Fitting a helical minibinder to a DUF2100 domain

The chemical problem at this site was how to cover a long, mostly greasy surface. The target, an archaeal DUF2100 domain-containing protein, presented helices rich in leucine, isoleucine and valine. Such side chains offer no hydrogen bonds or charges, so a partner has to recognize them largely by shape.

The target sequence: MPFSLSSDDVRKISSAINALLTVWSIIRASAPRLVLRGREEEEFVEKLLLAQRSLSDLLSIIGFSLRKNELNNVLSGLNPSETLLLVVSPSFMRRLVGAGVPRERVIAIGGPLSAEDAKELSPRLPEEAVRGVEARLQSFWRELERKVRGIRTVLLILEKSGRVDELIAKRASVISEKFGVNVKIAYLSNLEDPCVDALSRFFKGE

The starting 77-residue minibinder: SSFLKILLSFVRQMKKILRIYMSQLYKKILKAAASSSSSDDDDDEKEIKELIAKMKTFAKNYKKLDKLEFDIEKFMS

Folding the sequences together gives this model.
């Protein structure tokens, strides 16, 4: 189920509609000139800003609910004790751990899964930077080998439209082939707090 | 004239948003109503009642916006 609105959210919808009805009343009262001045103009702007704020909140709820529902669908088929999260950004990993995801259940890749892919993103990549990529990958593969023990499913969290994310997705089968695990990909529009909360609850048994 | 166009744009956007919400609520109500495999589902009946109440509220609000859109368009003609 993609949307769940609280009673407060329902009241925000009604409040926005009442603001639009008020604006309509103001415009009609200005007829036939259809010119707003002084207090009338101030009320028009005030009520439109109220409606705009409510509209923005509802659009955020729609995007939040869509992202949360997609992730929840993927998670509902998974066993927390046998699932390892694989994310791209170290900062996102730190947010997950800070929200309660066990450190042993999450790994950040930090970039493309091969030096070849890193060169595809940056064709003029200096030799020093290539060695940095290789060092990151060595550390990543060692950490993954350790953390994948007892894991049935690796859940790869990617952002839609990310170029690094696309390159990682293309090589996801390498992980499944190397460790004999099932790799599932969850594509998210952004990695905001609702996604963090859903992942944290998954490992807490909620 | 520009005031009317701005207002009409807001009304149309809100109608679109409510249509999305109503479509999703309708699907959830149908799914909940079709789920009859479980006994002792007082929580399911309560959930369905809440979903229907929300749907009725959205439908009422959509009707208000529809009328408002019509009135604005008629006024502009």

None of these binders was made or tested, and all structures and binding effects were computed. In the starting model, the binder's first helix ran from target Ile27 and Phe44 past Leu55 toward Ile62, while its second followed target Val10, Ile17 and Trp24. A script chose the swaps, and each mutant was built on and compared with the current lead, meaning the best design up to that point.

In the computational screen, F3M was predicted to strengthen binding. Binder Phe3, near the start of the first helix, had rested against target Ile27, Leu36 and Phe44. Methionine kept those partners and also reached Leu34 in a target loop, while binder Ile6 picked up target Leu48. A flexible chain may have followed this corner better than a rigid ring. This mutant became the current lead.

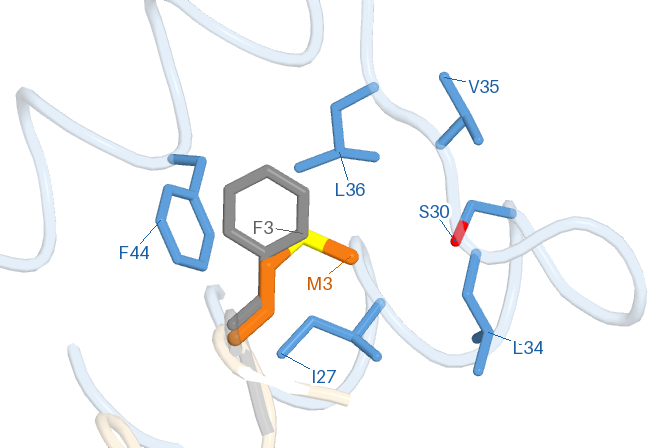
F3M, with the old side chain in gray, the new one in orange, and target residues including Ile27, Leu34, Leu36 and Phe44 in blue. Dashes in these pictures mark polar contacts in a single prediction; the text counts only contacts that most of the models share.

With L7M/K28R in place, the target was predicted to be engaged far worse than by the current lead. Binder Leu7 had sat among target Leu20, Val23, Trp24 and Ile27, and methionine lost Ile27. Farther along the first helix, Lys28 had touched target Pro2, whereas arginine only grazed Leu5. Binder Met3 and Met14 also lost target Ile27 and Leu55, respectively. Loosened packing along this helix seemed a likely cause, though neither swap was tried alone. Both were discarded.

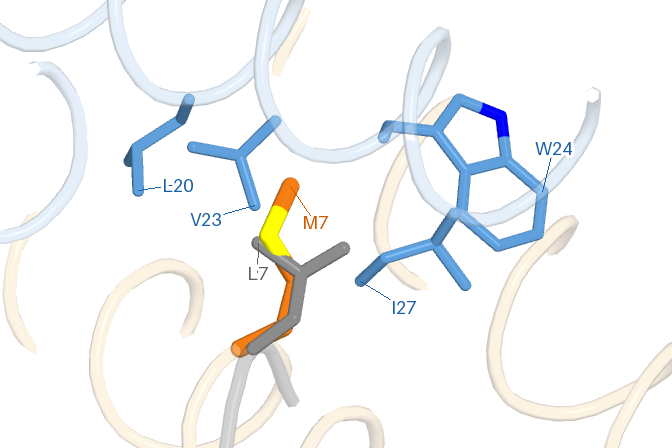
L7M among target Leu20, Val23, Trp24 and Ile27.

Mutant K54M behaved in the model about like the current lead. Lys54, in the binder's second helix, had hydrogen-bonded to the backbone of target Leu5. Methionine replaced that bond with nonpolar contact to target Leu5 and Val10, apparently an even trade, and the lysine stayed.

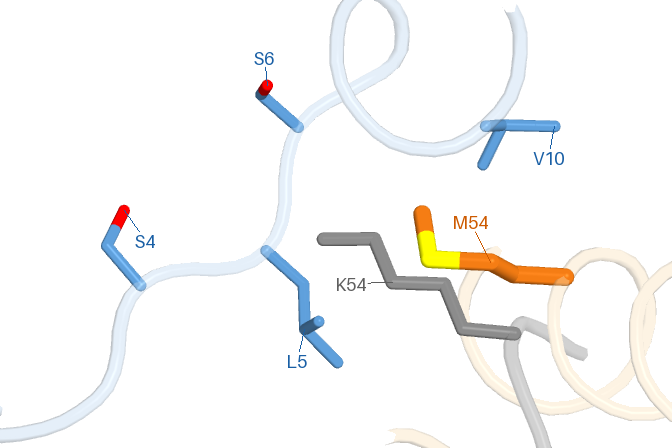
K54M beside target Ser4, Leu5, Ser6 and Val10.

Once L68F was introduced, the binder was predicted to hold the target far more loosely. Leu68 in the second helix had nestled against target Leu20, Leu21 and Trp24. The mutant could not be placed reliably on the target, so its contacts were unknown. Plausibly the ring was too bulky for that space, and the swap was dropped.

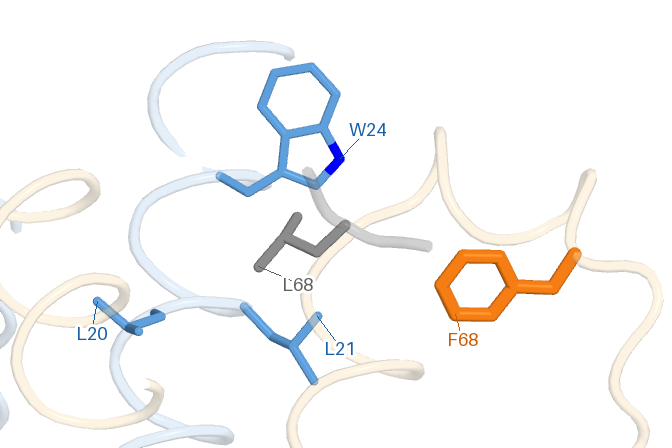
L68F laid onto the earlier design's pose, with target Leu20, Leu21 and Trp24.

For Q24H/L25M, the computed verdict was a roughly equivalent binder. In the first helix, His24 kept the glutamine's contact with target Phe3 and added target Leu66. Neither leucine nor methionine at binder position 25 touched the target consistently. The added contact brought no evident benefit, and the current lead stood.

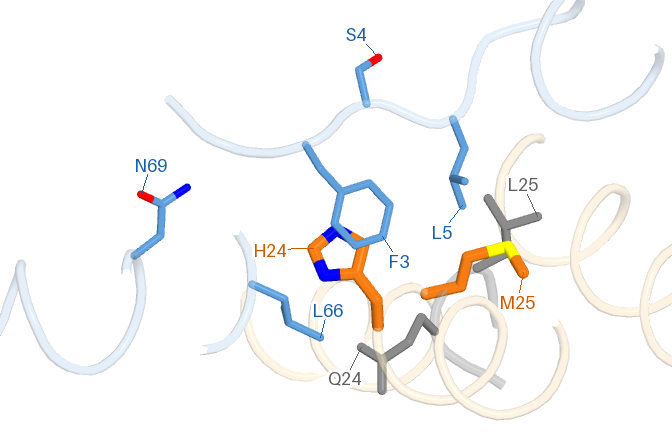
Q24H/L25M near target Phe3, Leu5 and Leu66.

Next L25Y was examined, and predicted binding was essentially unaffected. Where binder Leu25 had lacked a steady partner, tyrosine hydrogen-bonded to the backbone of target Leu5. Such a bond replaces bonds to water, which may have cancelled the gain. Leucine was retained.

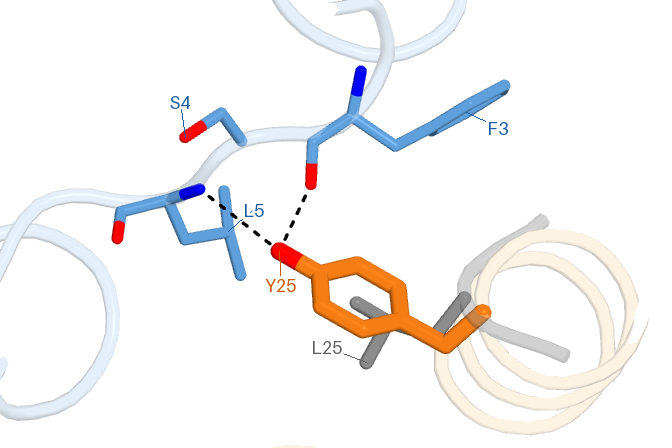
L25Y beside target Phe3, Ser4 and Leu5.

In the screen, Y21T/D71A was predicted to strengthen binding. Tyr21 in the first helix had touched target Phe3, Leu5, Leu58 and Ile62 and hydrogen-bonded to the Leu58 backbone, whereas threonine kept only Ile62. In the second helix, Ala71 lay against target Trp24 as the aspartate had. Binder Leu25 gained target Phe3, and binder Lys54 and Thr57 gained target Val10, although binder Ile6 and Leu18 drew away from target Leu48 and Ile13.

Removing the large ring may have let the helices settle differently, or removing a charge beside the tryptophan may have helped. The two effects could not be separated. Both swaps joined F3M in the current lead.

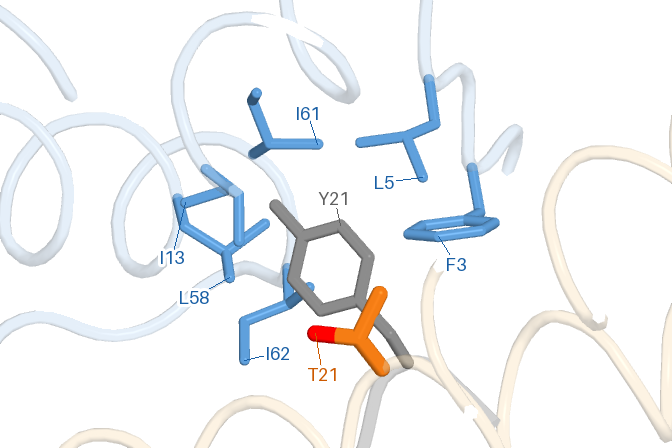
Y21T with target residues including Phe3, Leu5, Leu58 and Ile62.

With I6V/K54L in place, modelled binding was worse than for the current lead. Binder position 6 only brushed target Leu48 with either side chain. Leu54 gave up the lysine's bond to the target Leu5 backbone and scarcely reached Val10. Binder Met3, Leu25 and Thr57 also lost target Ile27, Leu5 and Val10, respectively. Unlike methionine earlier, leucine seemed to offer no packing in exchange for the bond, though I6V could have contributed. Neither was kept.

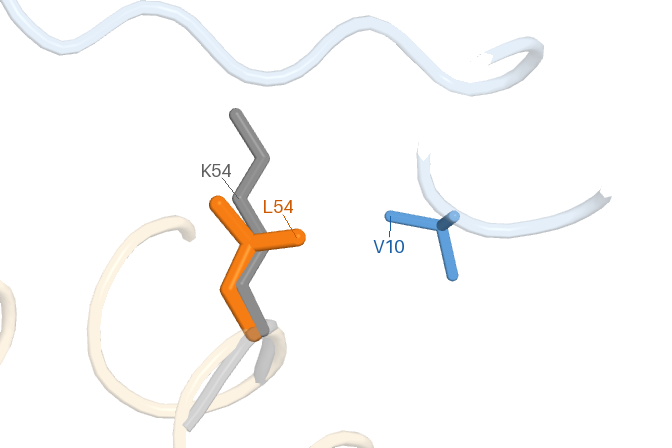
K54L near target Val10, with the old binder laid onto the new pose.

Mutant L68A came out about equal to the current lead in predicted binding. Alanine lost the leucine's contacts with target Leu20 and Trp24 and only skimmed Leu21. Elsewhere, binder Met14 and Leu18 gained target Ile17, perhaps in compensation, binder Lys64 moved from Ile17 to Leu21, and binder Met3 lost target Ile27. Position 68 thus appeared to tolerate shrinking much better than an aromatic ring. Leucine stayed.

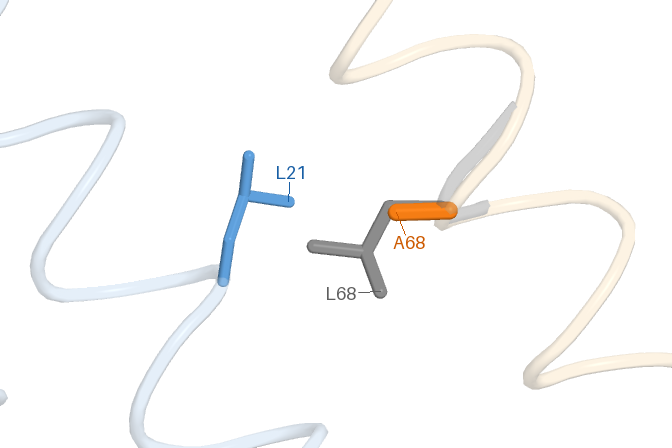
L68A near target Leu21, with the old binder laid onto the new pose.

Once L65A/A71L was introduced, the binder was predicted to hold the target much as before. In the second helix, Ala65 kept only a trace of the leucine's contact with target Ile17, and Leu71 met target Trp24 just as alanine had. Binder Met14 gained target Ile17 and Leu20, and binder Asn61 gained target Ile13, possibly offsetting the loss. The pair was not carried forward.

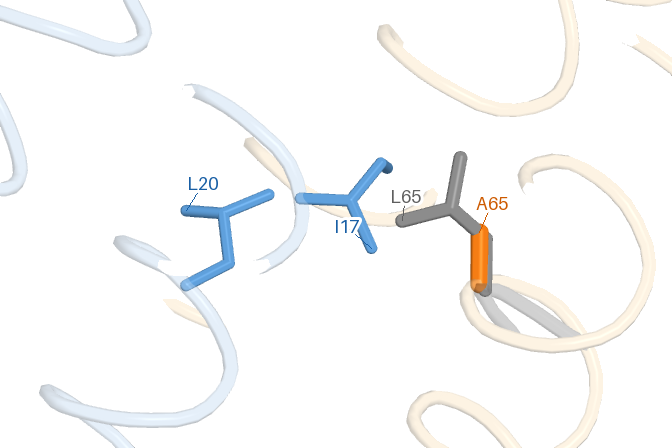
L65A beside target Ile17 and Leu20.

For L4V, the computed verdict was a comparable binder. Leu4 in the first helix had leaned on target Trp24 and Ile27, while the shorter valine just grazed Ile27. Binder Leu7 also covered both residues in the current lead, which may have made these contacts dispensable. The lead was unchanged.

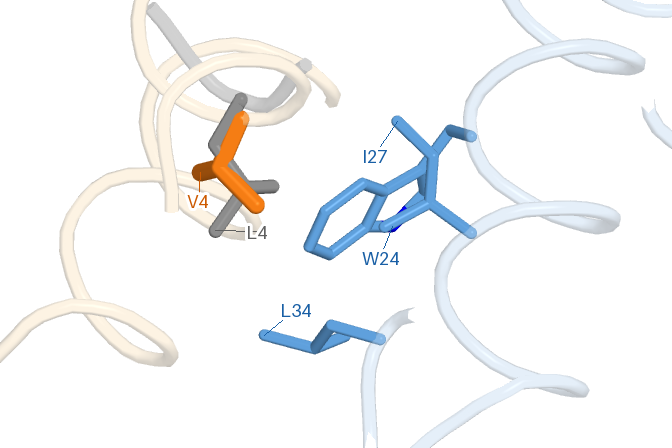
L4V near target Trp24, Ile27 and Leu34.

Then L7V/Q24H was examined, and predicted binding was diminished. Binder Val7 kept target Val23 and reached Phe44, but lost Leu20, Trp24 and Ile27. Binder His24 touched target Phe3 as glutamine had. Binder Met3, Phe10 and Leu25 lost target Ile27, Ala51 and Leu5, respectively. Since Q24H had been tolerated in an earlier pair, suspicion fell on valine, which is shorter than leucine and less comfortable in a helix. Both swaps were dropped.

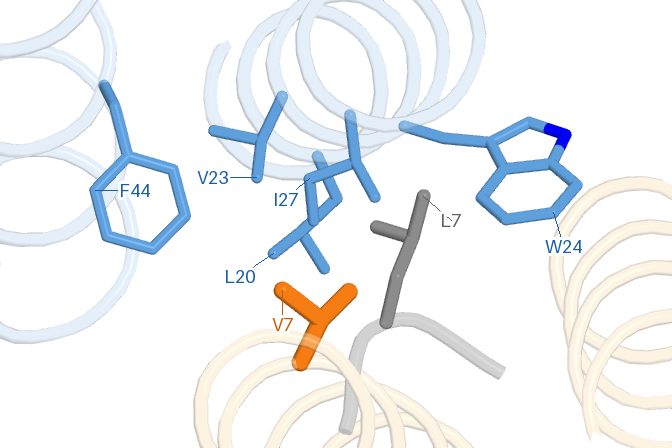
L7V among target Leu20, Val23, Trp24, Ile27 and Phe44.

In the screen, N61F was predicted to leave binding about the same. Asn61 in the second helix had hydrogen-bonded to target Ser14 and touched Ile17. Phenylalanine spread across target Val10, Ile13, Ser14 and Ile17, but the bond vanished, and binder Lys54 and Thr57 lost Val10. Gains and losses presumably balanced, and asparagine remained.

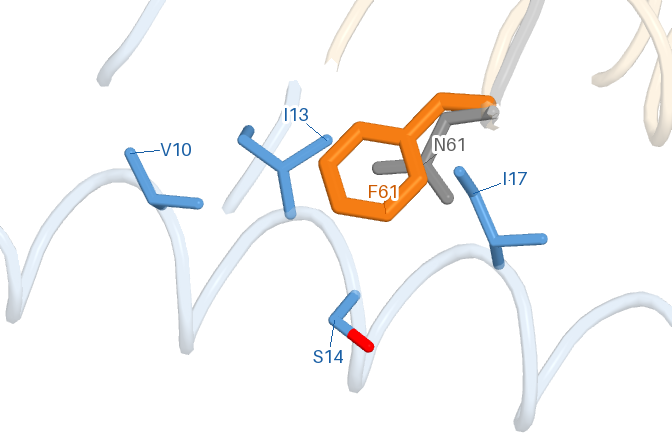
N61F with target Val10, Ile13, Ser14 and Ile17, the old binder laid onto the new pose.

With I72M in place, the target was engaged about as well as by the current lead, according to the model. Both side chains reached from the second helix to target Trp24, so methionine found no new partner, while binder Met3 slipped off target Ile27. The swap was set aside.

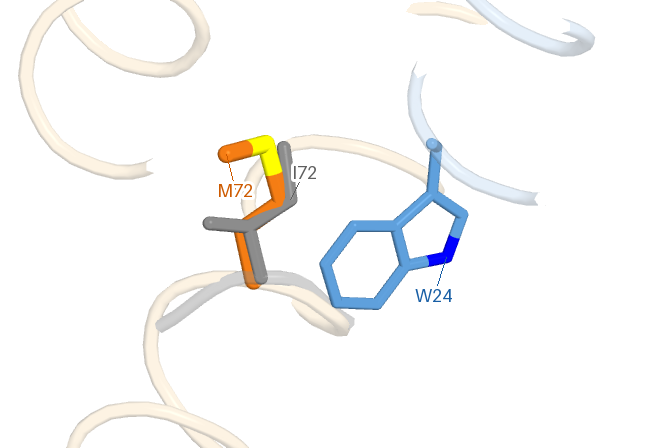
I72M beside target Trp24.

Mutant K64M/L65I behaved in the calculations much like the current lead. Binder Met64 touched target Ile17 as lysine had, whereas Ile65 traded the leucine's firmer contact there for glancing ones with Ile17 and Leu20. Binder Met14 gained target Ile17, perhaps covering the shortfall. Neither swap was retained.

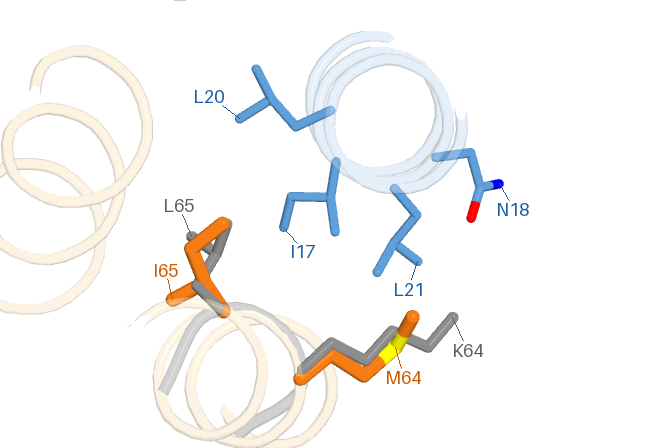
K64M/L65I near target Ile17, Asn18, Leu20 and Leu21.

Once M14Y was introduced, the binder was predicted to hold the target more tightly. Met14, midway along the first helix, had touched only target Leu55. Tyrosine lay against target Ala16, Leu20, Ala51 and Leu55 and hydrogen-bonded to the backbone of Ala51 and Leu55. Binder Phe75 also gained target Arg28. The small alanines probably left room for a ring to bridge the target helices, with the backbone satisfying its hydroxyl. This mutant became the current lead.

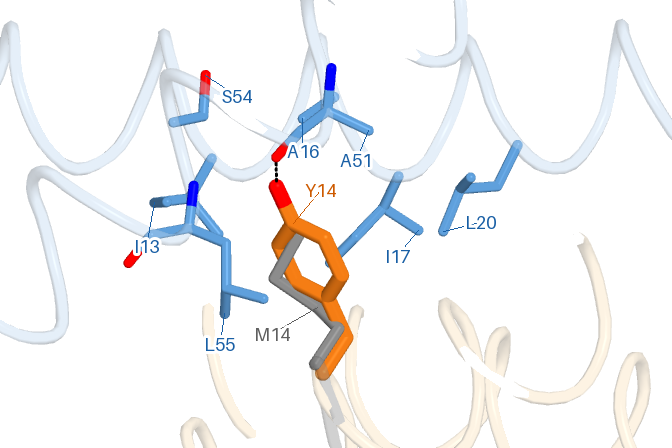
M14Y among target residues including Ala16, Leu20, Ala51 and Leu55.

For Y14E, the computed verdict was a severely impaired binder. Glutamate lost the tyrosine's hydrogen bonds and close packing, making only faint contact with target Ile13, Ala16, Ser54 and Leu55. Binder Phe10, Asn61 and Phe75 also lost packing against target Ala51, Ser14 and Arg28, respectively. A carboxylate was probably costly to strip of water in this largely nonpolar space, and too small to fill it. Tyrosine stayed.

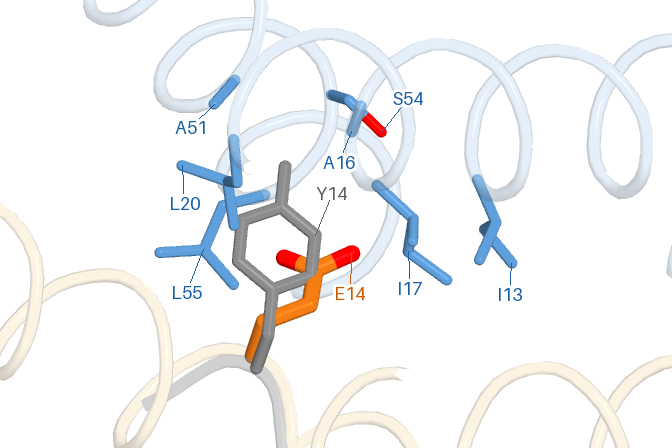
Y14E among target residues including Ile13, Ala16, Ser54 and Leu55.

The best design overall carried F3M/M14Y/Y21T/D71A. It was predicted to bind far better than the starting design, and its interface was modelled with confidence.

Its sequence: SSMLKILLSFVRQYKKILRITMSQLYKKILKAAASSSSSDDDDDEKEIKELIAKMKTFAKNYKKLDKLEFAIEKFMS

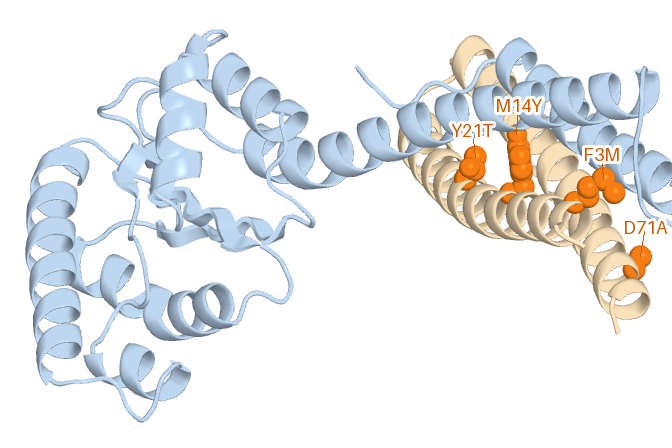
The whole final complex, with the target in pale blue, the binder in pale orange, and side chains that differ from the start as orange spheres.

Taken together, the predictions favored a hydrophobic stripe along the binder's first helix, with each side chain matched to its space. That meant flexible Met3 by target Leu34 and Phe44, Leu7 against target Leu20, Val23, Trp24 and Ile27, and Tyr14 supplying both a ring and backbone hydrogen bonds at target Ala51 and Leu55. Binder Phe10 and Ile17 continued the stripe, and Phe58 and Phe75 added contacts from the second helix, but these were never varied. Small, uncharged Thr21 and Ala71 were favored as a pair.

The second helix was mostly more forgiving, accepting nonpolar alternatives at positions 61, 64, 65, 71 and 72 without predicted gain. Position 54 seemed to need either lysine's bond to the target backbone or packing like methionine's. The predictions argued most clearly against a negative charge at binder position 14 and an aromatic ring at 68, and, from paired swaps only, against replacing Leu7. Extra contacts alone were an unreliable guide, since several mutants gained them with no improvement in predicted binding.